Interviewer: The starting design is a nanobody against an ATP-binding protein from Streptosporangiaceae, possibly a single domain of it.

The target sequence is: MEIKIGVQSVHRELVVETDLSAEEIEEELRKALASEKGVFSLTDTKGRRVVVPVDSLGFVEIGEDESRPVGFGGTL

The nanobody sequence is: QVQLVESGGALVQPGGSLRLSCAASGFGFVTFYSRWYRQAPGKEREWVAGILGESGDTSYEDSVEGRFTISRDDARNTVYLQMNSLKPEDTAVYYCTKLVRYLGTYLFILYWGQGTQVTVSS

A model of the two together, with the target as the first chain:
């Protein structure tokens, strides 16, 4: 599943590929927002950790169920 | 398009009370989370309080807990900050934020209001 994260004052969106469901991602967002120093974090399918303070979020877009492999025209 | 408008900021004496409002315009969304922030002159913006749109669970920064209360009116798409026992250190511009989700999507967008001035002075 692909997630796009907009960060305030940053012109490029972050793109994260994850094995989490949309519901699981919403729960992670809810947990981050419930704390004083909330941090929204995800680990992508390559083991890379993406960390964004909730105060810096501009948007989060959780991708549709239609997925594409990384790279043009690729598989898996 | 969502727009947030804060109101209720005023000059008040120490020990006084104010109620801030943050109304969201637009349609086709649900509020996932609302927060109040404040920024005093020459200081960094700080979080004050938050309320979850689904559960209504609230949270507060330590210095305001017990004095401030965040609440909401879902029918009016409005969140409130009741501020009691105000102190001079509460003087700041208060901003509301809402993280909204557009219906039929998984798109979450954070909106900010323009701010409302609260001044606590004798």

How does it sit?

Designer: Its CDR3 runs along a target strand, with binder Y106, F108 and L110 making backbone hydrogen bonds to target I62, V60 and G58. In CDR1, F32 and Y33 rest on the target helix bearing L29, R30 and L33. Numbering is sequential along each chain and follows no antibody scheme. Every structure and outcome here comes from computation, and none is measured.

Interviewer: What does Y33W do in CDR1?

Designer: It is predicted to be tolerated. Tryptophan still lies against target L33 but lacks tyrosine's hydrogen bond to that residue's backbone, suggesting the bond is dispensable. The start remains the incumbent, our best design so far, which only an improvement replaces.

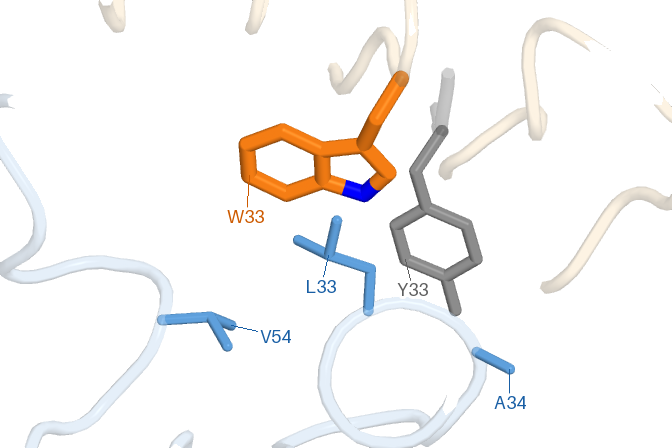
Y33W is shown near target L33, A34 and V54, with the old side chain gray, the new one orange and target residues blue. Dashes in these pictures mark polar contacts in a single prediction; the discussion ignores those that don't recur across predictions.

Interviewer: And F108G, in CDR3?

Designer: That is predicted to be severely damaging. Phenylalanine spans target E26 and L29 on the helix and V60 and I62 on the strand. Glycine has no side chain to fill that space, and the mutant cannot be placed reliably.

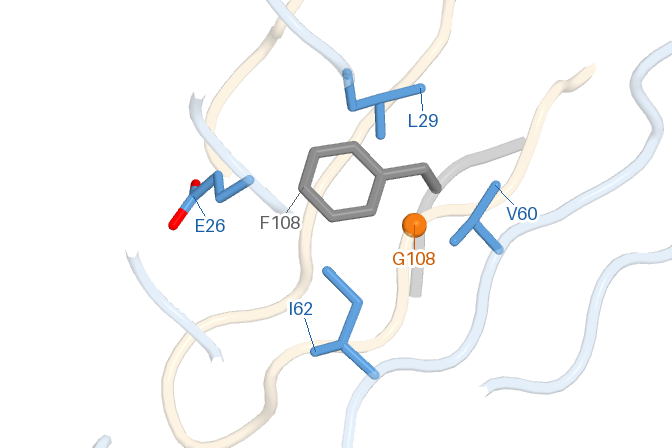
F108G is shown with target E26, L29, V60 and I62.

Interviewer: What about L110Y?

Designer: The prediction is neutral. Tyrosine gives up leucine's contact with target L57 but keeps the backbone bond to target G58, which may matter more here than the side chain.

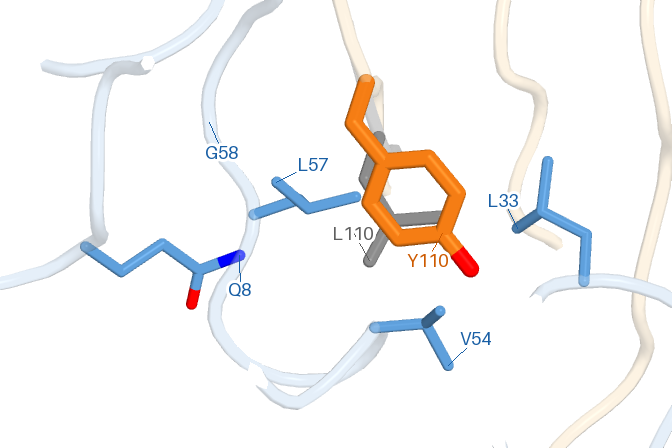
L110Y appears beside target V54, L57 and G58.

Interviewer: How does Y33L fare?

Designer: It is predicted to be damaging. Where tyrosine touches and hydrogen-bonds to target L33, the leucine mutant has no dependable binding geometry. Being hydrophobic is apparently not enough at this position.

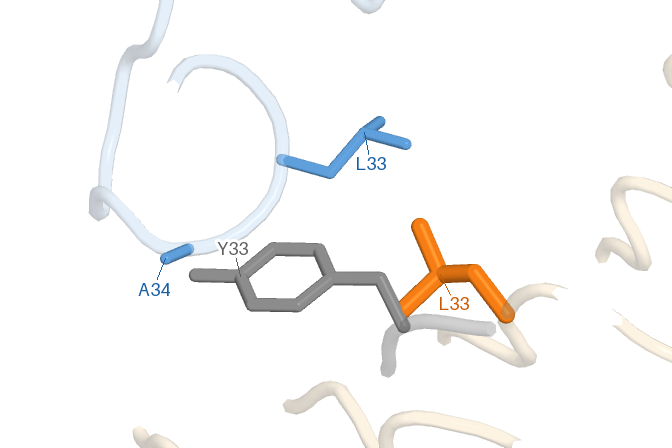
Y33L is shown with target L33 and A34.

Interviewer: And L107V, in CDR3?

Designer: Valine is predicted to be tolerated. Like leucine, it leans on target E61. Elsewhere, binder Y33 loses its hydrogen bond at no evident cost.

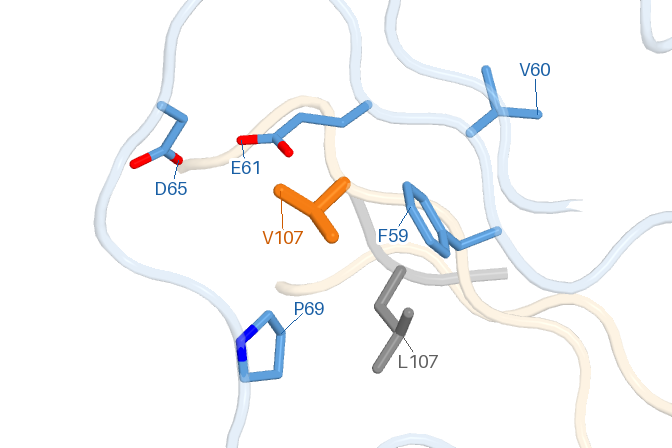
L107V appears near target F59, V60 and E61.

Interviewer: What happens with F108A?

Designer: This mutation is predicted to be very damaging, leaving no trustworthy pose. Alanine lacks glycine's unusual flexibility, so the likely problem they share is the missing ring between the target's helix and strand.

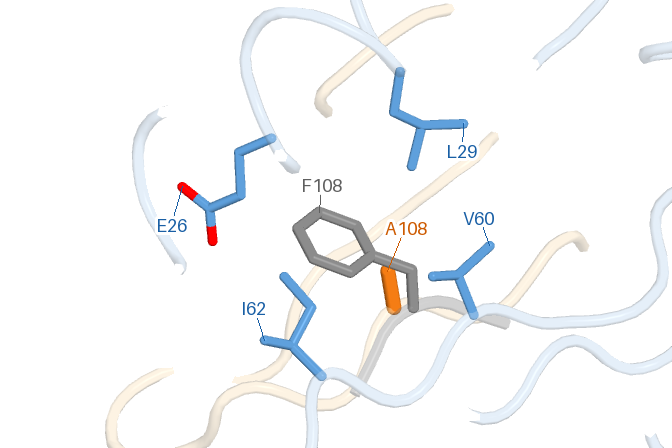
F108A is shown among target E26, L29, V60 and I62.

Interviewer: What about S59T, in CDR2?

Designer: Essentially no change is predicted. Serine and threonine both merely graze target A34, so the added methyl group has little to act on.

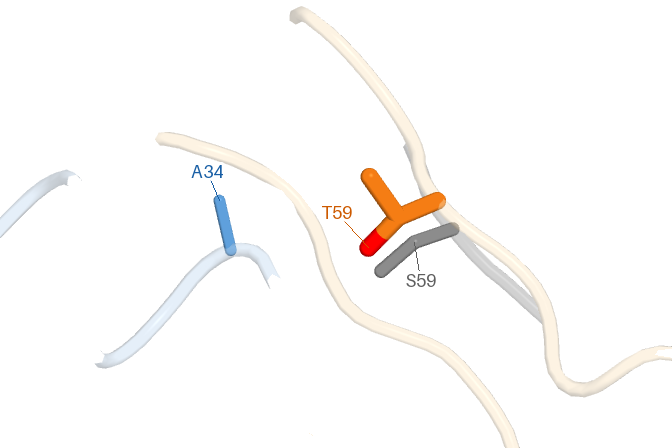
S59T is shown beside target A34.

Interviewer: And Y33T?

Designer: It is predicted to be tolerated. Threonine touches target L33 without the hydrogen bond, while binder L52 gains contact with target A34, and binder L99 with target L33. Those neighbours may compensate for the lost ring, though the contacts don't explain why leucine fares worse.

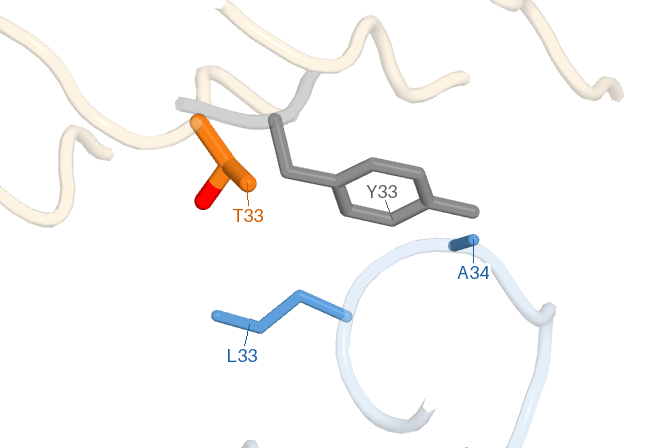
Y33T appears with target L33 and A34.

Interviewer: Next door, what does F32W do?

Designer: Tryptophan is predicted to be tolerated. It keeps target L29 and R30 and trades target L33 for E26, while binder Y33 loses its hydrogen bond. The helix seems to accommodate a larger ring without rewarding it.

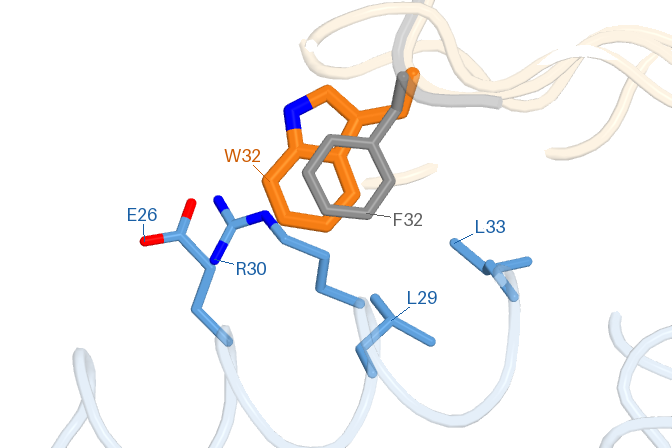
F32W is shown against target E26, L29, R30 and L33.

Interviewer: How about Y106R, in CDR3?

Designer: That is predicted to be advantageous, and it becomes the incumbent. Arginine preserves tyrosine's contacts with target A22 and I62, including the backbone bond to I62, and binder L107 now reaches target F59. That extra packing may help, as might a positive charge near target E26, although no salt bridge is modelled.

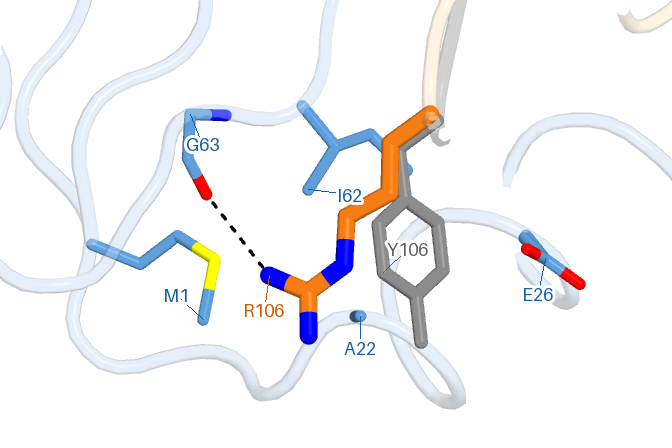
Y106R is shown with target A22, E26 and I62.

Interviewer: From there, R106V?

Designer: Valine is predicted to be strongly damaging. Arginine's packing and backbone pairing give way to an uncertain placement. A short, branched side chain may be unable to reach across target A22 and I62.

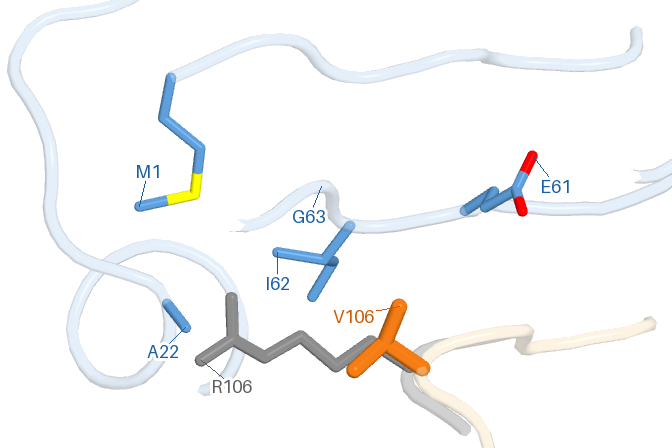
R106V appears near target A22, E61 and I62.

Interviewer: What does F32Y do?

Designer: It is predicted to be severely damaging. In the incumbent, phenylalanine covers target E26, L29, R30 and L33. Tyrosine keeps only R30, to which it hydrogen-bonds. Its hydroxyl needs a polar partner and probably draws the ring off the hydrophobic patch.

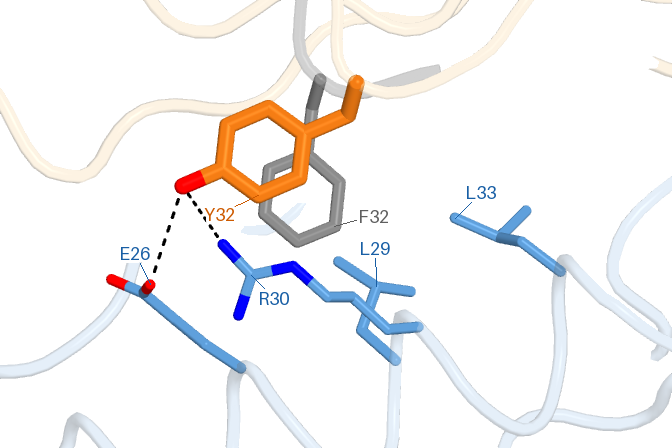
F32Y is shown with target E26, L29, R30 and L33.

Interviewer: And R106M?

Designer: Methionine is predicted to be damaging, though less so than valine. It retains the packing and backbone bond with target I62 but loses target A22. Either that loss or the missing charge could be responsible, and arginine stays.

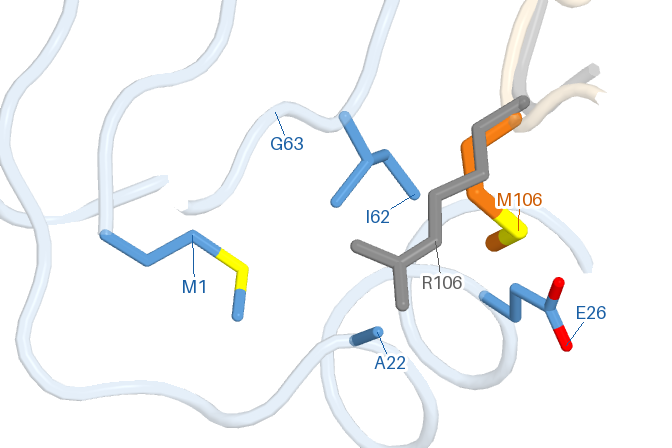
R106M appears beside target A22, E26 and I62.

Interviewer: Further along CDR3, what about I109E?

Designer: Glutamate is predicted to be advantageous, making Y106R/I109E the incumbent. Isoleucine only brushes target G58 and F59, whereas glutamate settles against F59. Closer contact may help, or a polar group may suit a fairly exposed site.

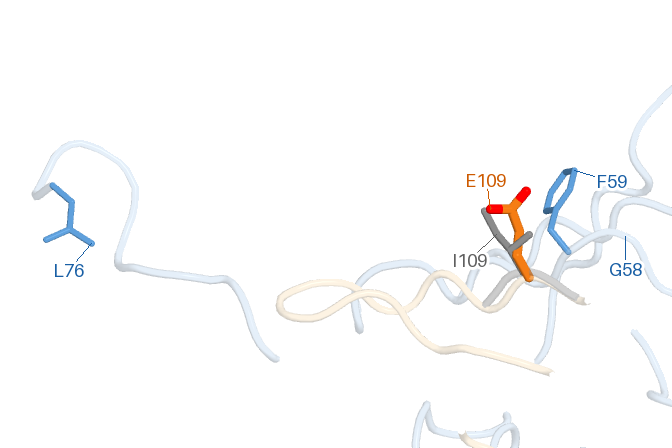
I109E is shown with target G58, F59 and L76.

Interviewer: How does E109T compare?

Designer: It is predicted to be tolerated, and glutamate stays. Threonine only skims target G58 and F59, so neither the packing on F59 nor the charge looks essential.

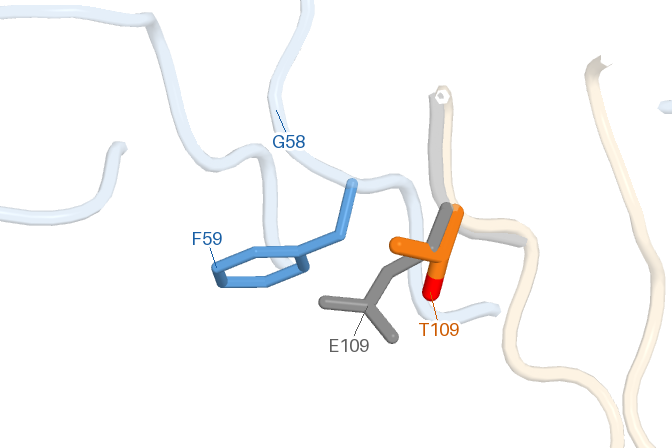
E109T appears next to target G58 and F59.

Interviewer: What about L52D, in CDR2?

Designer: This one is predicted to be highly advantageous and joins the incumbent. Leucine simply rests against target R30; aspartate keeps that contact and adds a salt bridge. Pairing opposite charges plausibly explains the gain, which comes even though binder E109 slips away from target F59.

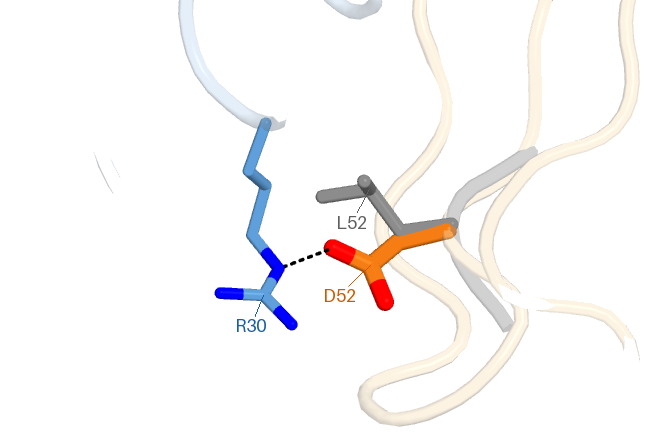
L52D is shown beside target R30.

Interviewer: And E109V on that background?

Designer: The predicted effect is neutral, so the incumbent stands. Both residues have only glancing contact with target G58 and F59. With valine also tolerated, the contacts leave glutamate's advantage over isoleucine unexplained.

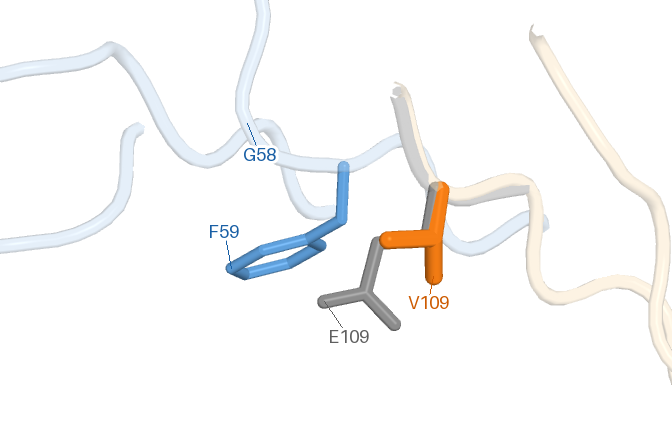
E109V is shown with target G58 and F59.

Interviewer: Which design ranks highest overall?

Designer: L52D/Y106R/I109E, which has a confidently modelled interface and is predicted to be far better than the start.

Its sequence is: QVQLVESGGALVQPGGSLRLSCAASGFGFVTFYSRWYRQAPGKEREWVAGIDGESGDTSYEDSVEGRFTISRDDARNTVYLQMNSLKPEDTAVYYCTKLVRYLGTRLFELYWGQGTQVTVSS

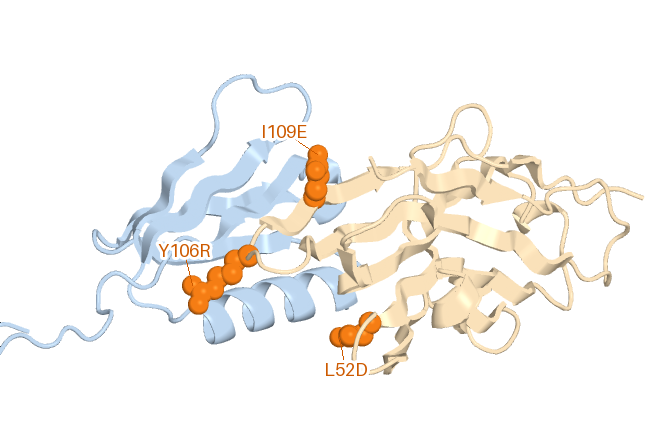
The whole complex shows the target in pale blue and the binder in pale orange, with the L52D/Y106R/I109E side chains as orange spheres.

Interviewer: So what does this target want from a binder?

Designer: The predictions favor a CDR3 whose backbone pairs with the target strand, with binder F108 bridging strand and helix and a hydroxyl-free aromatic at binder position 32 covering the helix. They favor aspartate at 52, facing target R30, which binder E54 also salt-bridges in the final model. At 106 they prefer arginine, a long side chain that reaches both target A22 and I62.

Binder positions 59, 107 and 110 accept the alternatives tried, and at 109 glutamate, threonine and valine all serve. The choices to avoid, by these predictions, are glycine or alanine at 108, tyrosine at 32 and valine at 106, and to a lesser degree methionine at 106, leucine at 33 and isoleucine at 109.